Recognition of a DUF3885 Protein by a Designed Nanobody

A tryptophan on one strand of the target, a DUF3885 domain-containing protein from Streptomycetaceae, offered a binder a broad aromatic surface. The binder was a nanobody of 112 residues. All structures and outcomes here were computed, so every statement about binding is a prediction and none is a measurement.

Target sequence: MRYRFPERWVRFHALPEGKRYATSDADHAEILDRHHALLGDLLGVAPVGDGGLVAITCSWSATGAPTPRDSTVAATTPGAAHWRSDDLATEPGFHSWWHFYVSATDLRDSALDRLLLCVADDMTDGVILTEPACSWAVHPYDGGVDVFAESIGMRDELASAYAAWLPSTLQGP

Starting nanobody: EVQLVESGGGLVQAGGSLRLSCVASGITIEGHFLAWYRQPPGNERDWVATIVVGLKFYADSVKGRFTVSRDNAKNTLYLQMNSLEPEDTATYYCWDANKKIWGQGTLVTVSS

This is the structural model for those sequences.
Amino acid sequence: MRYRFPERWVRFHALPEGKRYATSDADHAEILDRHHALLGDLLGVAPVGDGGLVAITCSWSATGAPTPRDSTVAATTPGAAHWRSDDLATEPGFHSWWHFYVSATDLRDSALDRLLLCVADDMTDGVILTEPACSWAVHPYDGGVDVFAESIGMRDELASAYAAWLPSTLQGP
Amino acid sequence: EVQLVESGGGLVQAGGSLRLSCVASGITIEGHFLAWYRQPPGNERDWVATIVVGLKFYADSVKGRFTVSRDNAKNTLYLQMNSLEPEDTATYYCWDANKKIWGQGTLVTVSS
Repeated sequence: MRYRFPERWVRFHALPEGKRYATSDADHAEILDRHHALLGDLLGVAPVGDGGLVAITCSWSATGAPTPRDSTVAATTPGAAHWRSDDLATEPGFHSWWHFYVSATDLRDSALDRLLLCVADDMTDGVILTEPACSWAVHPYDGGVDVFAESIGMRDELASAYAAWLPSTLQGP
Repeated sequence: EVQLVESGGGLVQAGGSLRLSCVASGITIEGHFLAWYRQPPGNERDWVATIVVGLKFYADSVKGRFTVSRDNAKNTLYLQMNSLEPEDTATYYCWDANKKIWGQGTLVTVSS
């Protein structure tokens, strides 16, 4: 997504001053507050019924047969169904199968908060949040969150509204 | 050739029902993000419903009246529309988000 639509992409820190991992309950609350603010703004512009979210989570293996997700992650996304599996190996002769699962969630669901904290605490990777029309995507990771907005205008609005969360200019090039 | 072809549109009185079909050819739609959109006369295209695997999502304006479904053996997406209202008048399109292809559309006209 970032390489195909660089103008629609923006990255935010999940904690003040670029802190990567939570060390307190207040840090966890800040991580959740930032994600909720971003997701709430994104849902407000999406044509979504019920306010529903789509969560994509994954497992990994060396073969193309789907494997169960980590039990802690699976508990945050009850009813998830296998969606697809891709060999995402980056080196010749190497296999790295990713098995993607799709589930419904909601901004008000405490299970979503638990999933977000799993990501922030580096317990899982490859999580994508979107909405049923697939107009935008959010990729949380340990230390931050990538947003792939519906438009350049929406990307710029988010960057302006949450400018205090943007990475310093020292992160690029 | 890859195509999505809608059918089942027509003229119906308010309170009536229609079932739309979207038959895919040249691709297999099992497991895809599939959606229905509609474009009312003189307006932009609006999202109606999405199905992915067993999950179904609906716009607030159609929830409880419309049902999206899929028959993988027939490679077909359906939209069952009940309790139709004049504001449901639109051209209905199916969309495959995985392949980024639209169908040609089928017109639904709901008379009062």

Residues are numbered sequentially along each chain, without an antibody numbering scheme. The tryptophan, W83, met the binder's G31 and F33 in CDR1 and V53 in CDR2. The binder's T50, V52, L55 and F57 covered a largely nonpolar patch that included the target's V54, V102, A104 and P132. Each mutant was made from, and compared with, the best design so far, called the parent sequence.

1. After V52→P and Y58→I in CDR2, the binder was predicted to hold the target far more loosely than the parent sequence did. V52 had rested against the target's V102, while Y58 only grazed the target's G49. The mutant could not be placed reliably on the target. Proline restricts the backbone and may have distorted CDR2, but the effects of the two substitutions could not be separated.

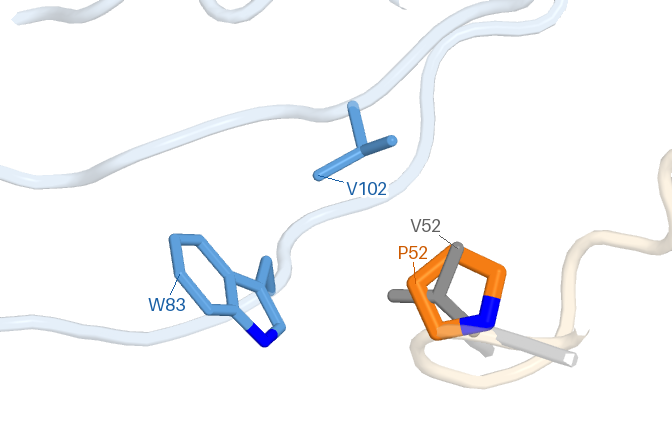
V52→P near the target's W83 and V102, with the old side chain gray, the new one orange and target residues blue. Throughout, dashed lines are the polar contacts of just the one model drawn; the discussion ignores those that don't recur across predictions.

2. T50→S with F57→V, both in CDR2, was a large predicted loss for binding. T50 had touched the target's P132 and hydrogen-bonded to its backbone, and F57 had spanned the target's V54, A104 and P132. No trustworthy binding geometry emerged. Both replacements were smaller, which suggested that too little nonpolar surface remained to cover the patch.

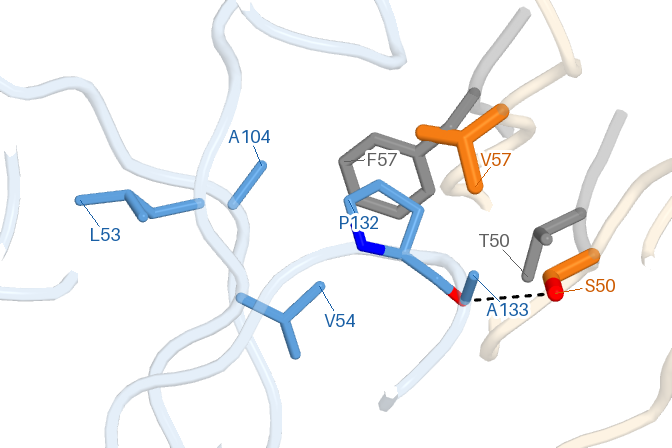
T50→S and F57→V with the target's V54, A104, P132 and A133.

3. In the model, T50→A with F57→N appeared to leave the binder much worse at binding the target. Its position on the target was again uncertain. Alanine lacks threonine's hydroxyl, and asparagine puts a polar amide in place of a hydrophobic ring. Either could have weakened the fit around the target's P132.

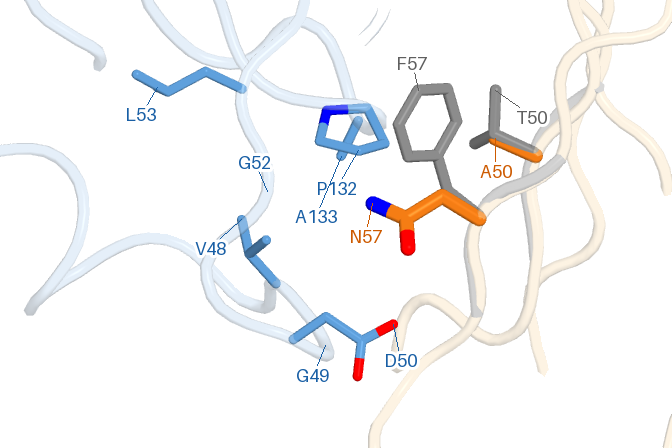
T50→A and F57→N, laid onto the earlier design's pose, near the target's D50, L53, P132 and A133.

4. With F33→W in CDR1, predicted binding improved. Phenylalanine had contacted the target's V54, W83 and C134. Tryptophan kept these partners, reached I56, T130 and P132 as well, and hydrogen-bonded to the P132 backbone. The indole probably suited this hollow because it combines a wider nonpolar face with an NH donor. This mutant became the parent sequence.

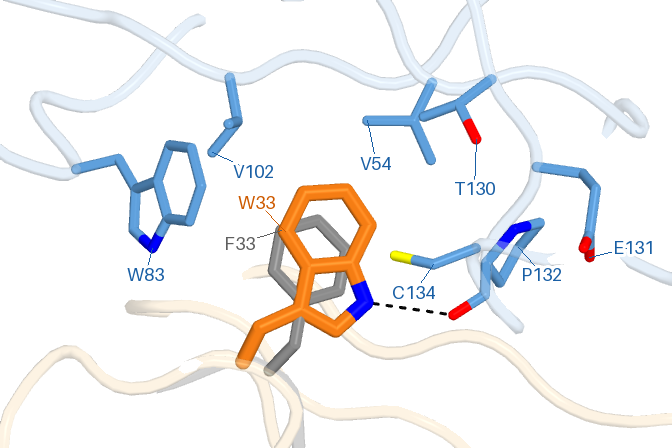
F33→W among the target's V54, W83, T130, P132 and C134.

5. The mutant carrying H32→E in CDR1 and N98→L in CDR3 was predicted to bind more strongly than the parent sequence. Neither histidine nor glutamate at 32 made a lasting contact in this comparison. N98 had only brushed the target's W83, whereas leucine settled against it. A hydrophobic partner for that ring was a plausible source of the gain, although neither substitution was tested alone. Both were carried forward.

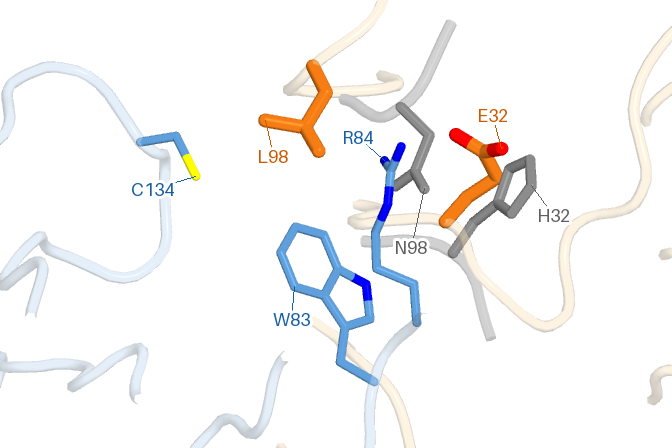
H32→E and N98→L with the target's W83, R84 and C134.

6. After V53→I and F57→H in CDR2, the modelled binder held the target far more loosely than the parent sequence did. Isoleucine kept valine's contact with the target's W83 but not with A81. Histidine retained the target's P132 while losing V54 and A104, and the binder's A97 parted from the target's C134. The smaller, more polar ring probably covered the patch poorly, though isoleucine may have shared the cost.

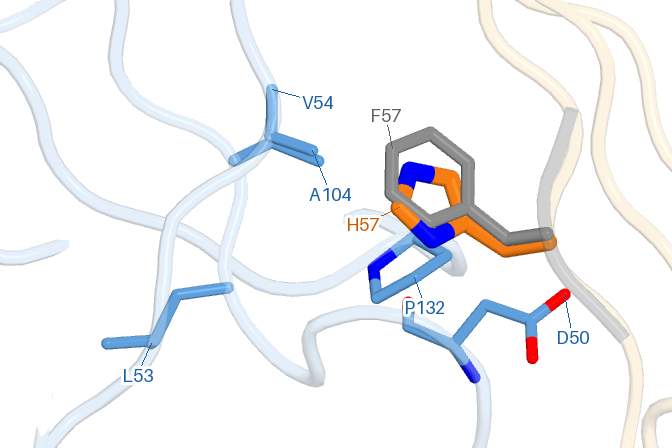
F57→H beside the target's V54, A104 and P132.

7. V53→G in CDR2 was a predicted gain for binding. Valine had lain against the target's A81 and W83, while glycine only skimmed H82 and W83. The binder's G31 gained a backbone hydrogen bond to the target's R84, although A97 lost contact with the target's C134. Removing a branched side chain may have let the neighboring loops settle better along this strand. The substitution entered the parent sequence.

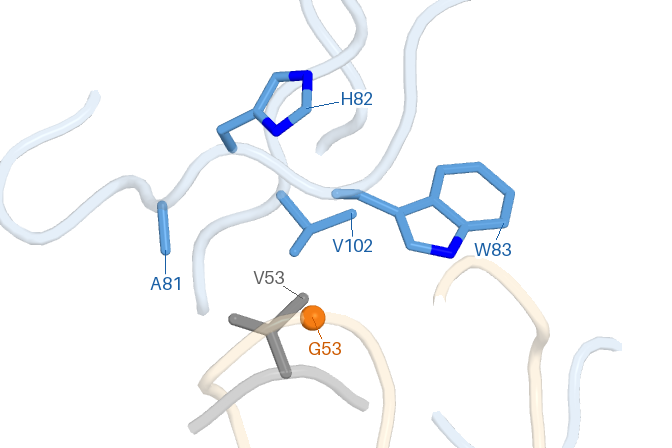
V53→G near the target's A81, H82, W83 and V102.

8. In the model, G31→F in CDR1 with T50→L in CDR2 appeared to leave the binder far worse at binding. F31 leaned on the target's R84 and kept the backbone hydrogen bond to W83, but lost the one to R84. L50 touched the target's P132 without threonine's hydrogen bond, and the binder's F57 slipped off that proline. New contacts from the binder's L55, A97 and K100 evidently did not compensate. Either lost hydrogen bond could have contributed.

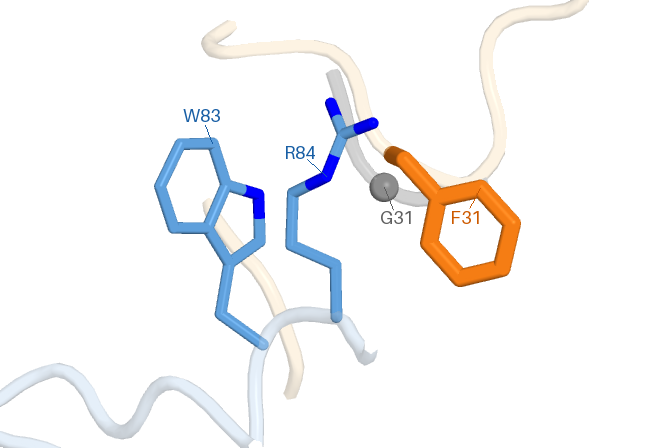
G31→F beside the target's W83 and R84.

9. With G31→L in CDR1, predicted binding held steady. Leucine preserved the backbone hydrogen bonds to the target's W83 and R84 and added side-chain contact with R84. The binder's D60 also formed a main-chain hydrogen bond with the target's V48, and A97 regained the target's C134. The contacts did not explain why these additions brought no benefit, and glycine was retained.

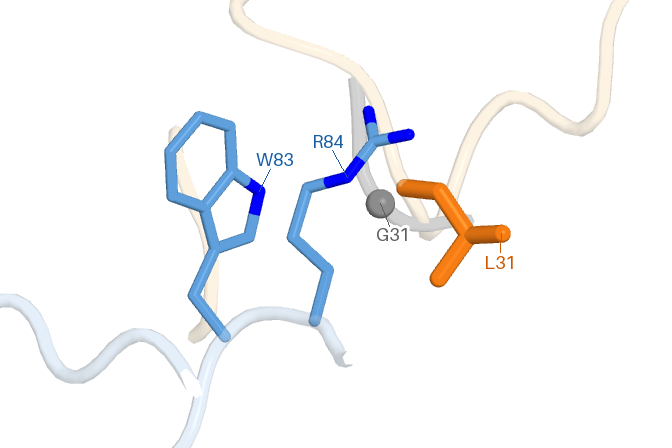
G31→L beside the target's W83 and R84.

10. The Y58→R mutant, altered in CDR2, was predicted to bind about as strongly as the parent sequence. By this stage Y58 made a backbone hydrogen bond to the target's D50, and arginine did the same. Despite the nearby negative charge, no salt bridge appeared, suggesting that the side chain contributed little. Tyrosine stayed.

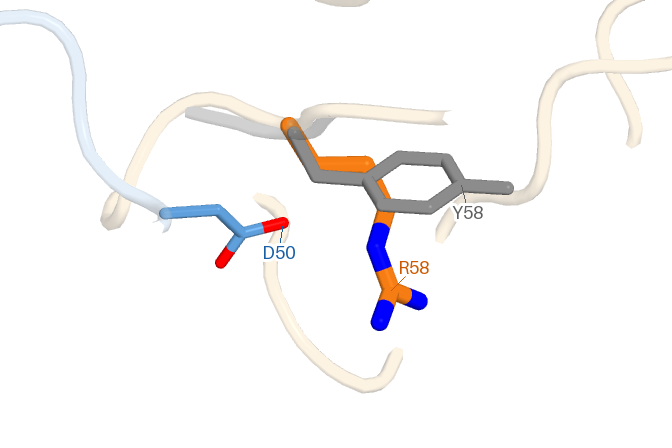
Y58→R near the target's D50.

11. After L98→P in CDR3, the binder was expected to hold the target much more loosely than the parent sequence did. Proline still touched the target's W83, as leucine had, but the binder's G31 lost its backbone hydrogen bonds to W83 and R84. The rigid residue probably reshaped CDR3 and displaced the adjacent CDR1, so that the damage arose away from the substitution itself.

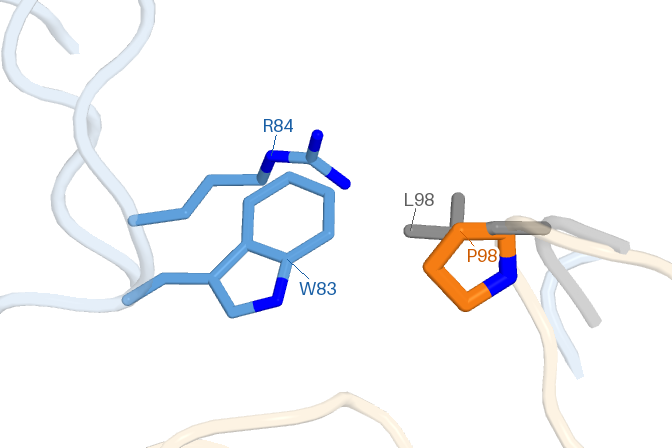
L98→P with the target's W83 and R84.

12. G53→A in CDR2 was predicted to be neutral for binding. The added methyl group rested on the target's W83, which glycine had scarcely reached. Since glycine had outperformed valine, the position seemed to have room for a methyl but to accommodate a branched side chain less well. The parent sequence kept glycine.

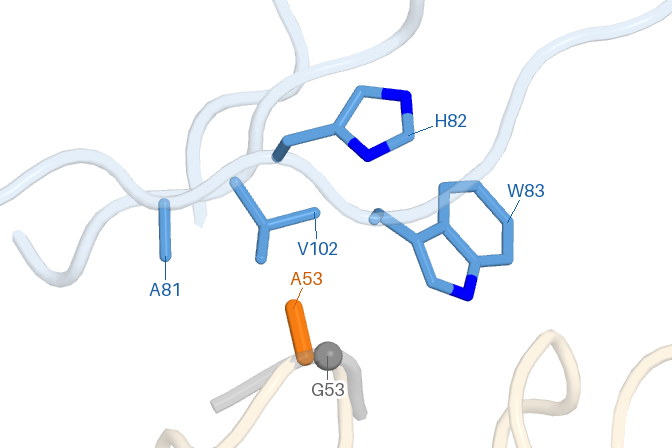
G53→A near the target's A81, H82, W83 and V102.

13. In the model, L98→M in CDR3 appeared to leave the binder no better or worse at binding. Methionine lay against the target's W83 just as leucine had. Both are hydrophobic and, unlike proline, leave the backbone relatively free, which probably made them interchangeable. Leucine was retained.

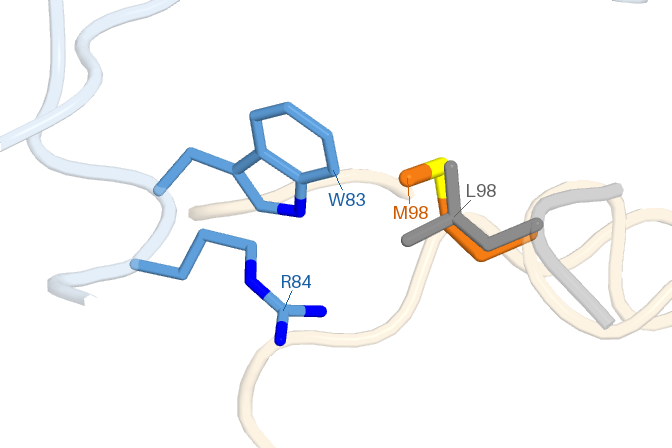
L98→M with the target's W83 and R84.

14. With T50→I in CDR2, predicted binding weakened. Isoleucine touched the target's P132 and A133 but could not reproduce threonine's hydrogen bond to the P132 backbone, and the binder's framework residue W47 lost contact with that proline. Both threonine's hydroxyl and its compact shape probably mattered. Serine had offered a hydroxyl too, but its poor result came alongside F57→V and could not settle the point.

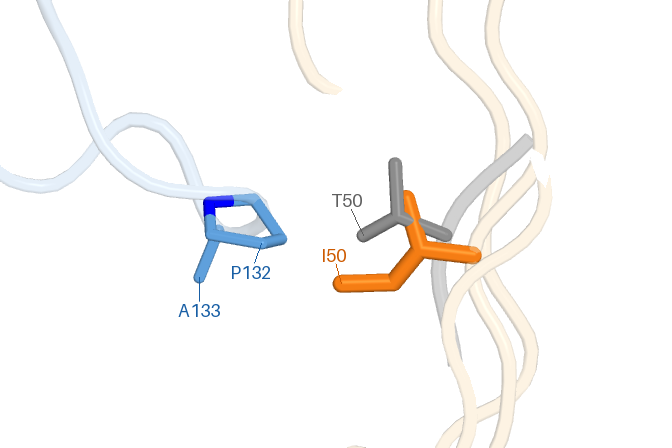
T50→I against the target's P132 and A133.

15. The Y58→G mutant was predicted to bind about as strongly as the parent sequence. Glycine made no persistent contact, and the backbone hydrogen bond to the target's D50 disappeared. Neither that bond nor the tyrosine ring seemed essential, but the substitution offered no advantage and was not kept.

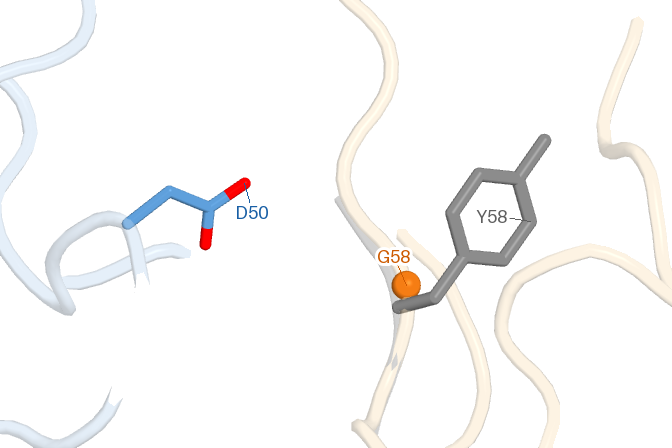
Y58→G near the target's D50.

16. After Y58→W, the modelled binder held the target about as tightly as the parent sequence did, and tyrosine again stayed. Tryptophan also lost the hydrogen bond to the target's D50 and found no lasting partner. Such tolerance of small, charged and bulky residues suggested that proline at 52, more than isoleucine at 58, had caused the first mutant's predicted loss.

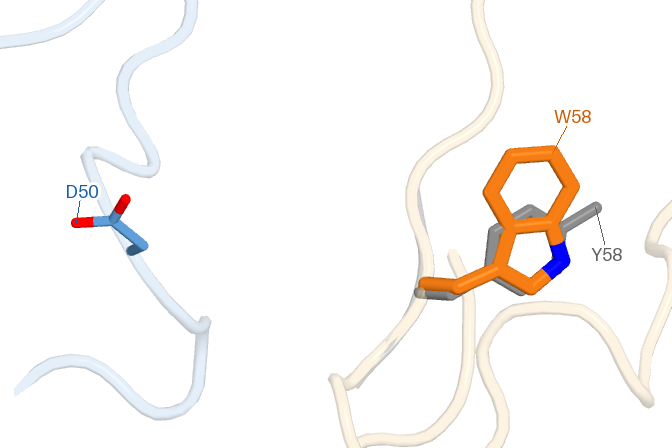
Y58→W near the target's D50.

17. G54→D in the binder's CDR2 was neutral for predicted binding. Glycine had made only glancing contact with the target's A81, and aspartate made none that lasted. The carboxylate probably faced solvent, where it neither helped nor interfered. It was not adopted.

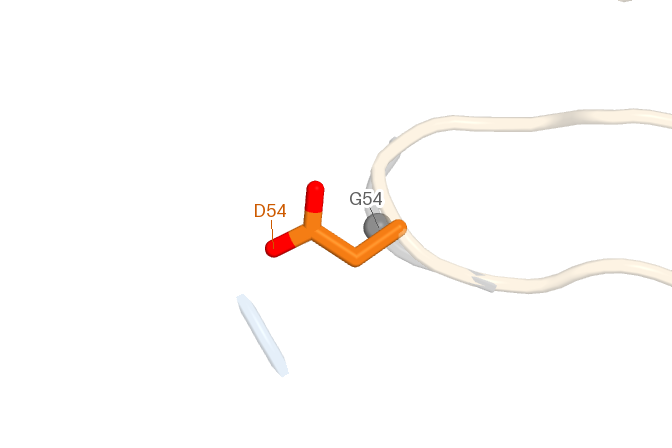
G54→D, with no target residue close enough to be drawn.

The best design was therefore the seventh mutant, which combined H32→E, F33→W, V53→G and N98→L. It had a confidently modelled interface and was predicted to bind far better than the starting nanobody.

Final nanobody: EVQLVESGGGLVQAGGSLRLSCVASGITIEGEWLAWYRQPPGNERDWVATIVGGLKFYADSVKGRFTVSRDNAKNTLYLQMNSLEPEDTATYYCWDALKKIWGQGTLVTVSS

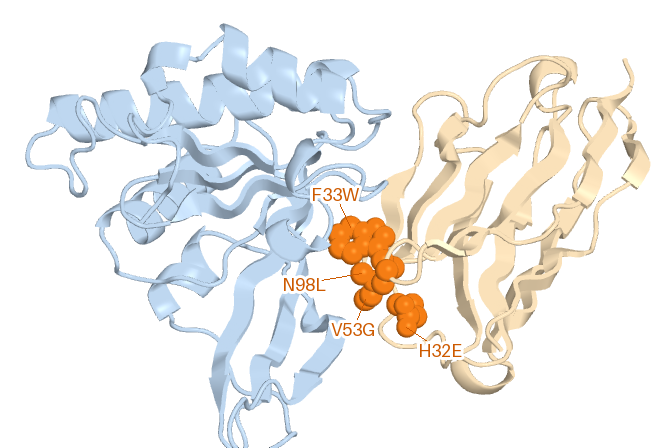
The final complex, with the target pale blue, the binder pale orange and side chains that differ from the start shown as orange spheres.

The predictions favored a binder that surrounded the target's W83 and covered the nonpolar surface beside P132. Binder position 33 was best served by tryptophan, which bridged those two residues and hydrogen-bonded to the P132 backbone. Leucine or methionine suited position 98, and glycine or alanine suited 53. In the final complex, the binder's G31 made backbone hydrogen bonds to the target's W83 and R84, and E32 made one to W83.

On the adjoining patch, the predictions favored threonine at binder position 50 and phenylalanine at 57, although 57 was never varied alone. The binder's V52 and L55 covered the target's V102, while its framework supplied W47 against P132 and A133, and K63 in a salt bridge with the target's D50. Binder positions 54 and 58 tolerated change, and 31 accepted leucine without benefit. The choices to avoid were proline at 98 and probably at 52, a larger hydrophobic residue in place of T50, a branched side chain at 53 and, more tentatively, a smaller or more polar residue at 57.